Researcher: How can a small protein cover exposed aromatic rings while also suiting the charged side chains around them? That is the problem at this site on a single-stranded DNA-binding protein from Thermoprotei.

The target sequence is: MGKEVKIKDLKPGMDNITVKVRVLEASKPKVIQTRKGSRVISEALVGDETGRTRMTLWGRKAGSIKAGEVIRLKKAFVTAFRGVAQLNIGKQGEIVRLDDSEVVASNKIPENSPKAETSRRPYKRMPFKKFGGKGGRRE

The starting minibinder is: MKTSQYFKGVEYVWEYLPDGRVRVRITVYNKNGSIKAIHEELLDNEEQARLYVVADIADPPPEYFDDQ

Here is the predicted structure of the unmutated complex.
Amino acid sequence: MGKEVKIKDLKPGMDNITVKVRVLEASKPKVIQTRKGSRVISEALVGDETGRTRMTLWGRKAGSIKAGEVIRLKKAFVTAFRGVAQLNIGKQGEIVRLDDSEVVASNKIPENSPKAETSRRPYKRMPFKKFGGKGGRRE
Amino acid sequence: MKTSQYFKGVEYVWEYLPDGRVRVRITVYNKNGSIKAIHEELLDNEEQARLYVVADIADPPPEYFDDQ
């Protein structure tokens, strides 16, 4: 069995992880504007026996889940927002439907969300920084 | 107030302004730790800033990861 990450153990910066969750709430798709143009997303609240957190679904996955479903997320990634670790499933991710028995019932899912710990910079900070390639902006 | 997170060698810093707007700074690092690029954007609110950052992580420009 491959490794699965529990909601309580999510940490910002995690990539390519597998998570098994029950969908608590799921919103309709909406269009947002990004640096690379318009994109479709939806939001959901998901959980397991250890807690719950927000999830953002991108592209064709937006709107593809509904409350009550039990799913396995593959190639998910974790970001931080307002001190909480949150899930994301992007273009490269996968959603697999599972038997209802694989995750506890919604009323058994704790209200707590995983706290976001700051991801550590992998390199020592350079003493001097040079800004290039930016048009006209000053700081 | 500022917060930050790293994802695959890219640093995302957002600064909460008194009027509710959020400045996001994206710093891309080379493998040797030097700065490859810096991008900034001023977003209307926290939710727009969250989505701006997550969108960049979900579908980053390919030049973030070239090894020049």

Modeller: Every structure here, and every gain, loss or tie in binding, is computed rather than measured. Each trial makes one or more swaps in the template, meaning the best binder so far.

Researcher: Does the variant with F7→M and Y52→Q retain, exceed or fall short of the starting design's binding?

Modeller: It is predicted to fall short, so neither swap stays. Methionine keeps the old ring's contacts with target G13 and F77 but loses M14 and D15. Glutamine adds packing on target T34 and a hydrogen bond to the R35 backbone. The pose also shifts, and the swaps' effects cannot be separated.

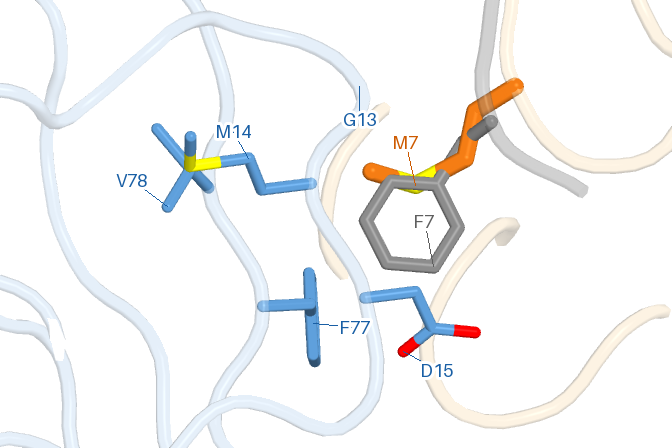
F7→M beside target G13, M14, D15 and F77, with the old side chain gray, the new one orange and target residues blue. Here and below, any dashes link polar atoms that lie close in one sampled model; the text follows the consensus of the predictions, so the two can differ.

Researcher: Does the W14→R variant still hold onto the target as well as before?

Modeller: Yes, and even better, by prediction. The tryptophan on the binder's second strand has no steady target contact, whereas arginine donates a hydrogen bond to the backbone of target A80. That plausibly outweighs the lost packing of binder E46 on target R82. This becomes the template.

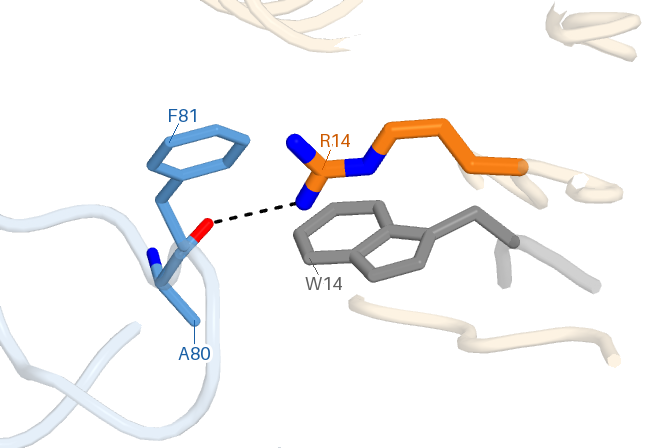
W14→R beside target A80 and F81.

Researcher: Verdict on Y6→Q with R50→K?

Modeller: Detrimental, as modelled, so both are dropped. On the first strand, glutamine gives up tyrosine's packing against target R120 and R121. On the helix, lysine keeps the salt bridge to target E43 and contact with F81, but loses arginine's hydrogen bond to T56 and packing on R54. Either swap could be responsible.

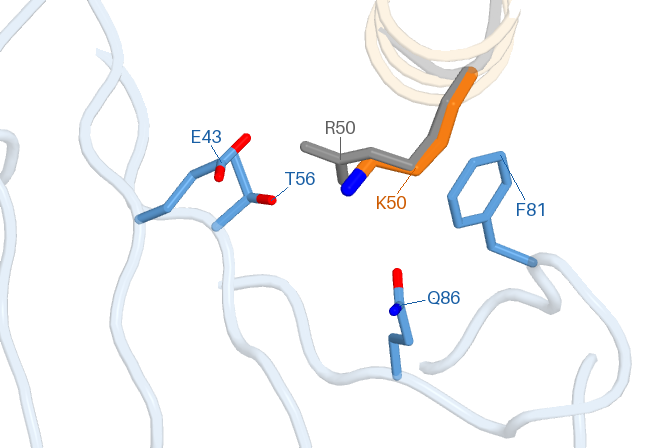
R50→K near target E43, T56 and F81, with the old binder laid onto the new pose.

Researcher: What is your best estimate of whether D59→N strengthens, weakens or preserves binding?

Modeller: Preserves it, by this estimate, and the template stands. Without its charge, this loop residue loses salt bridges to target K36 and R39, though its backbone hydrogen bond to K36 survives. In the shifted pose, binder P61 rests against K36, which may compensate.

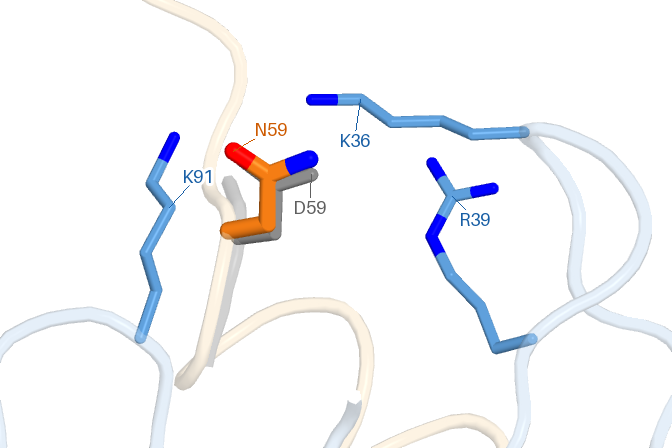
D59→N beside target K36, R39 and K91.

Researcher: After A55→S and D59→T, how well does this binder bind?

Modeller: Less well than before, the prediction suggests, so neither is kept. Serine touches target T34 and W58 as alanine does, but brings a hydroxyl into a largely nonpolar contact. Threonine trades both salt bridges for a hydrogen bond and packing with target R39. Since asparagine is tolerated there, charge loss alone seems an incomplete explanation.

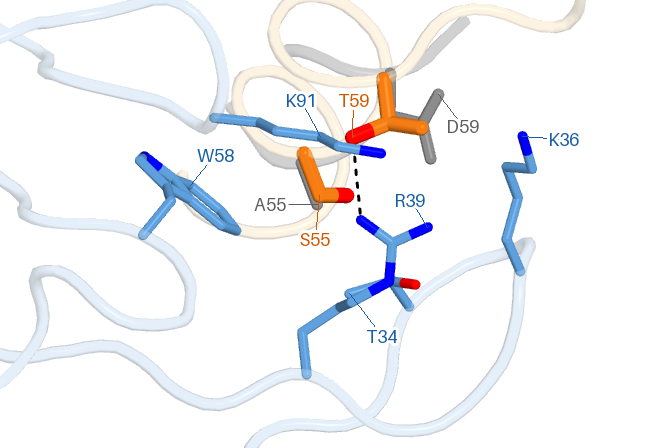
D59→T and A55→S among target T34, K36, R39 and W58.

Researcher: Does L51→Y leave binding unchanged?

Modeller: Yes, predicted binding is about the same. Leucine on the helix lies against target I32 and I41. Tyrosine keeps both and adds hydrogen bonds to target K30 and E43, perhaps only repaying the cost of taking those groups from water. The template keeps leucine.

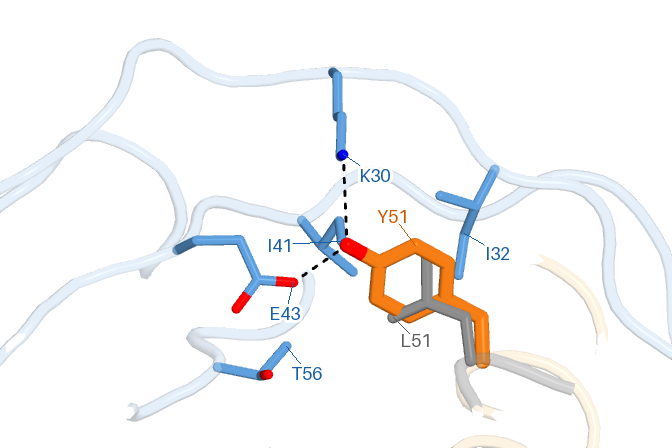
L51→Y among target K30, I32, I41 and E43.

Researcher: Does F7→H retain, exceed or fall short of the template's binding?

Modeller: It retains it, as computed, and is not adopted. Histidine still offers a flat ring from the first strand to target G13, D15 and F77. It loses contact with target M14 but hydrogen-bonds to D15, apparently an even trade.

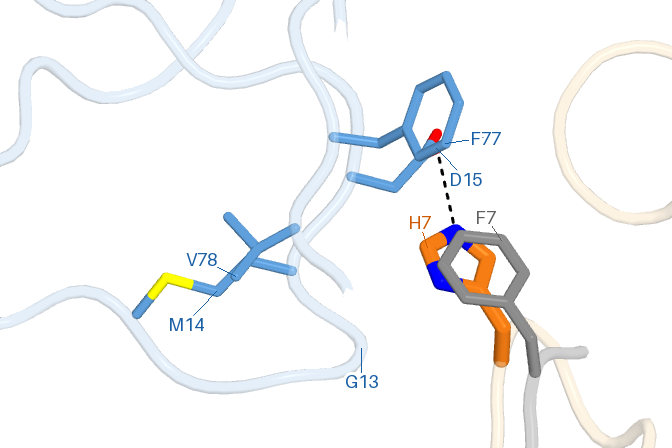
F7→H beside target G13, M14, D15 and F77.

Researcher: With Y52→F and V54→I, does the binder still hold on as well?

Modeller: No, it is expected to hold on less well, and both helix swaps are discarded. Phenylalanine lies against target R35 just as tyrosine does. Isoleucine keeps target W58, F77 and N88 but loses T79. Its extra bulk may fit poorly, though the missing tyrosine hydroxyl could also matter.

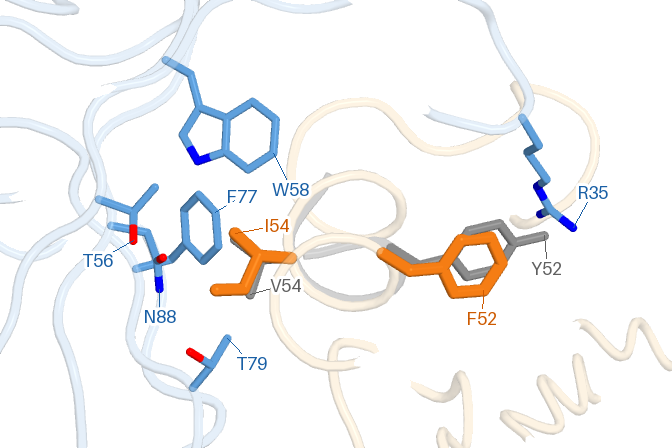
V54→I and Y52→F with target R35, W58, F77, T79 and N88.

Researcher: Verdict on I35→Q with Y52→E?

Modeller: Beneficial, by prediction, and both enter the template. Binder position 35, in a loop, makes no lasting target contact either way. At 52, tyrosine simply leans on target R35, while glutamate also forms a salt bridge with it, hydrogen-bonds to its backbone and touches T34. Charge pairing is the likelier cause, although the pose moves and this trial does not isolate it.

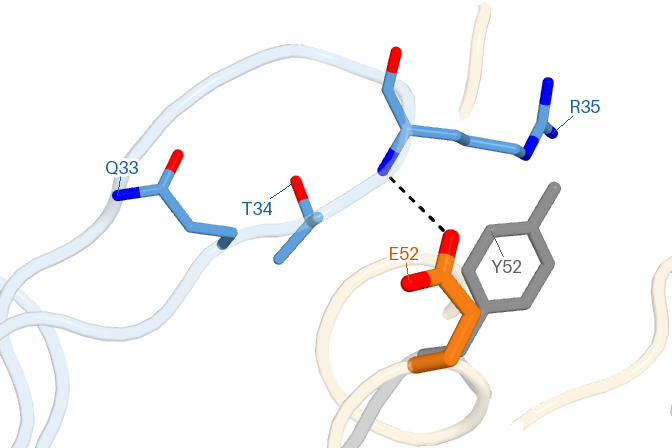
Y52→E beside target Q33, T34 and R35.

Researcher: Would you estimate that V54→L strengthens, weakens or preserves binding?

Modeller: Preserves it, by this estimate, so the template is unchanged. Leucine keeps target W58 and T79 but leaves F77 and N88. As the binder resettles, its I57 gains target T79 while its R50 loses the hydrogen bond to target T56. Such gains and losses seem to cancel.

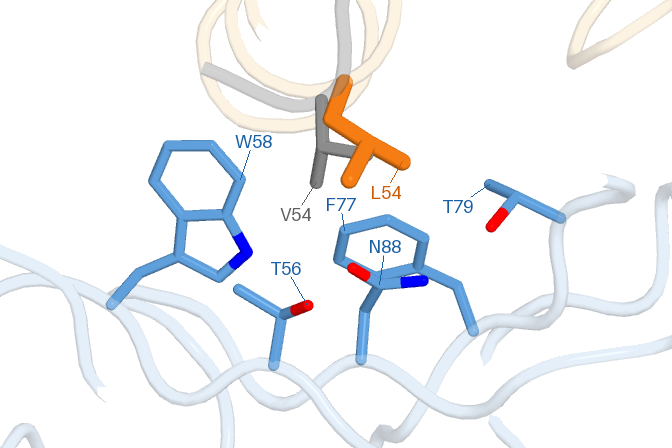
V54→L among target W58, F77, T79 and N88.

Researcher: After N32→Q, how well does it bind?

Modeller: Probably about as well as before, as modelled. This loop residue only grazes the target's tail, at F131, G133 and K134 before and R125 afterwards, so a longer amide has little to work with. Asparagine stays.

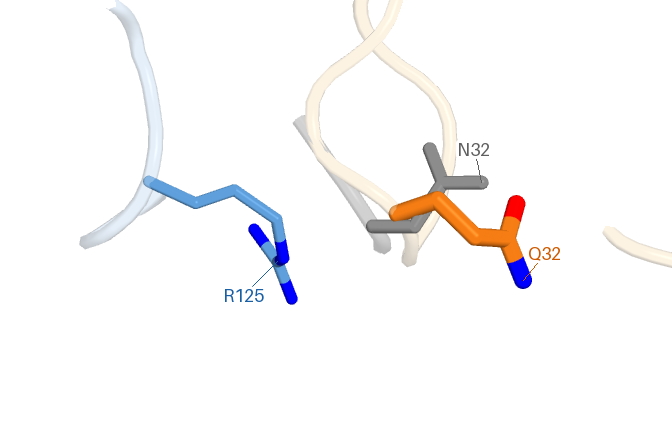
N32→Q near target R125, with the old binder laid onto the new pose.

Researcher: Do E52→Y and V54→L together leave binding unchanged?

Modeller: No, predicted binding goes down, and the template stands. Tyrosine forfeits the salt bridge and backbone hydrogen bond to target R35, while leucine sits against target T56, W58 and T79. Because V54→L alone is neutral, the loss points to removal of the glutamate.

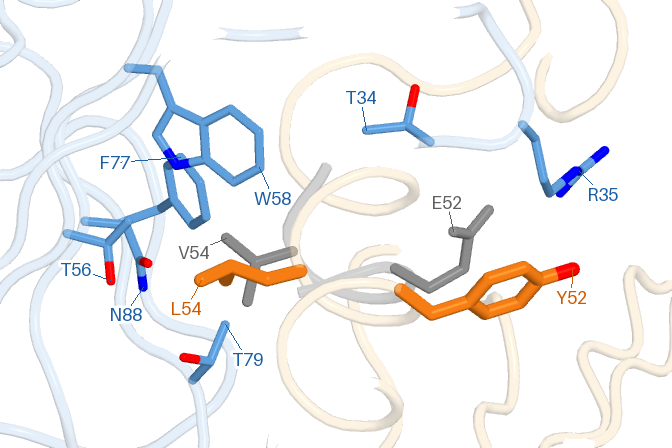
V54→L and E52→Y with target T34, R35, T56, W58 and T79.

Researcher: Does I26→Y retain, exceed or fall short of the template's binding?

Modeller: It falls short in the prediction and is dropped. Both side chains, on the third strand, merely brush target R35. However, the pose shifts and binder E52 loses its salt bridge to that arginine. The larger ring may therefore do indirect harm, despite new contacts elsewhere.

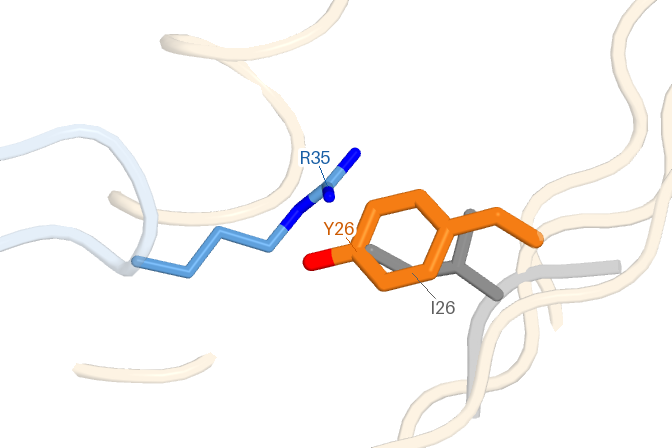
I26→Y near target R35.

Researcher: Does the I57→K variant hold onto the target as well as before?

Modeller: Yes, about as well, as computed. Lysine keeps this helix position's contact with target F77 and forms a salt bridge to target D15. Meanwhile binder K8 loses its own bridge to D15, so one lysine seems simply to replace another. The template keeps isoleucine.

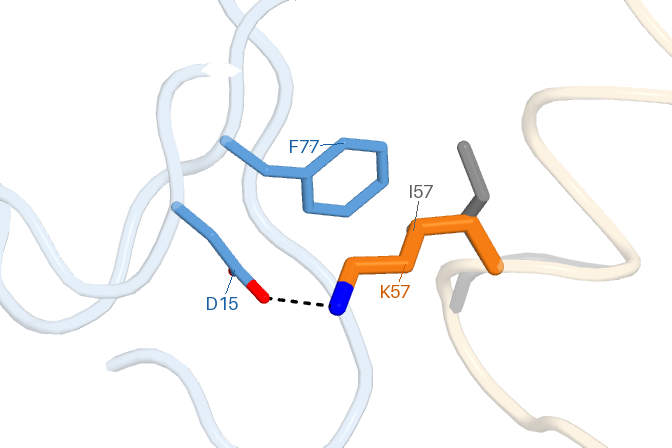
I57→K beside target D15 and F77, with the old binder laid onto the new pose.

Researcher: Verdict on S4→T, H39→D, L43→F and V54→L together?

Modeller: Beneficial, as modelled, and all four join the template. On the fourth strand, aspartate replaces histidine's packing on target R35 with a salt bridge, and phenylalanine reaches the same arginine where leucine has no steady contact. Binder E41 also pairs with it in the new pose. Position 4 stays at the fringe, and binder L54 exchanges target F77 and N88 for T56. Surrounding R35 with acids and a ring is a plausible explanation, but no single swap can take the credit.

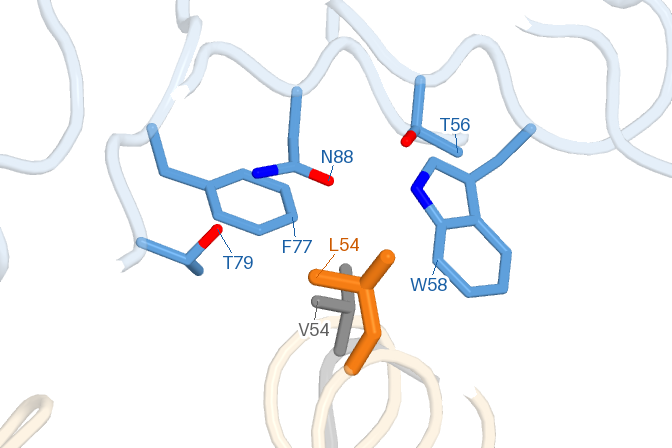
V54→L among target T56, W58, F77, T79 and N88.

Researcher: What is your estimate for I26→V, E52→I, A58→R and D59→E: stronger, weaker or preserved binding?

Modeller: Far weaker, by this estimate, so none is kept. Isoleucine still touches target T34 and R35 but loses glutamate's salt bridge and hydrogen bond. Arginine keeps alanine's contact with target W58 but puts a positive charge near target R39. Binder V26 remains marginal, and E59 preserves the bridge to R39. The charge changes at 52 and 58 are the likeliest culprits, though neither is isolated.

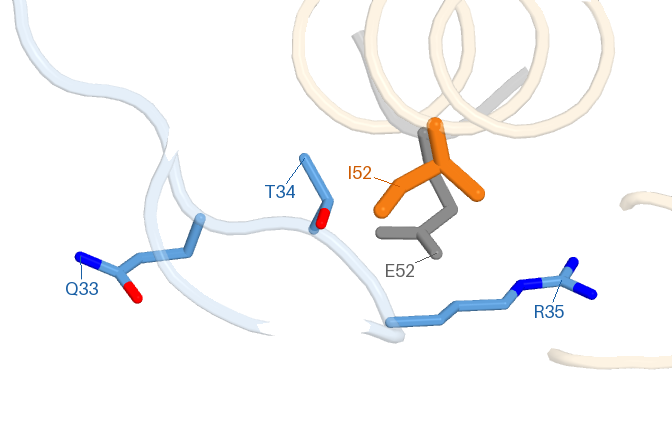
E52→I beside target Q33, T34 and R35.

Researcher: Does N32→D leave binding unchanged?

Modeller: Yes, essentially unchanged in the prediction, and the template stays. Asparagine only skims target Y123, and aspartate finds no steady partner, consistent with this loop position contributing little.

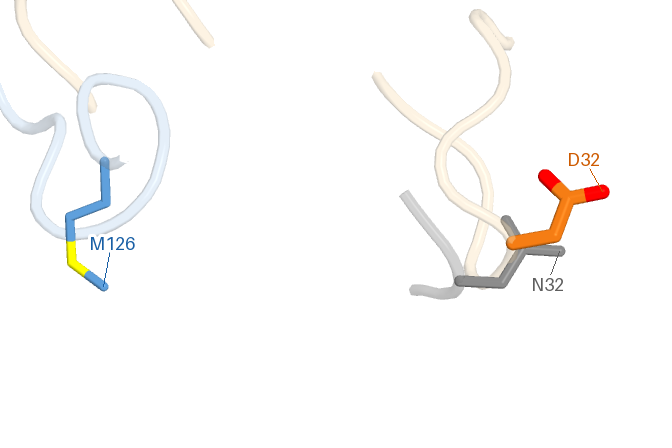
N32→D shown with target M126.

Researcher: Which design comes out best overall?

Modeller: The one carrying S4→T, W14→R, I35→Q, H39→D, L43→F, Y52→E and V54→L. It is predicted to bind far better than the start, and its interface is modelled with confidence.

Its sequence is: MKTTQYFKGVEYVREYLPDGRVRVRITVYNKNGSQKAIDEELFDNEEQARLEVLADIADPPPEYFDDQ

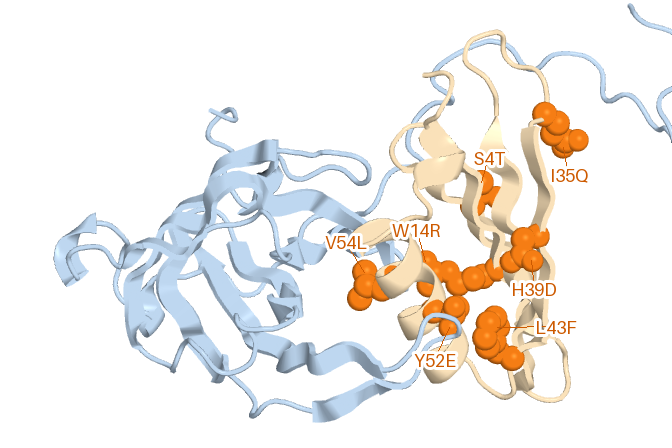
The whole final complex, with the target pale blue, the binder pale orange and side chains that differ from the start as orange spheres.

Researcher: What does this target want from a binder?

Modeller: The predictions favor acidic side chains around target R35. Binder E52 has the best support, while D39, E41 and the aromatic F43 are supported only as a group. They also favor hydrogen-bond donors for the backbone of target A80, supplied by binder Q5 and R14, the latter an improvement on its own.

The nonpolar contact comes largely from the binder's helix: L51 on target I32, then L54, A55, I57 and A58 across target W58, F77 and T79. Valine or leucine serves at binder position 54, and phenylalanine or histidine at 7. Around these, binder K8, E46, R50 and D59 pair with target D15, R82, E43 and R39 respectively, though the charge at 59 appears dispensable.

The predictions argue against removing binder E52 or disturbing its salt bridge, as a bulky ring at 26 seems to do. Less certainly, because those swaps come in combinations, they disfavor a positive charge at 58 and a hydroxyl at 55. Extra polar contacts at 7, 51 and 57 bring no computed gain, so each new bond needs weighing against what it displaces.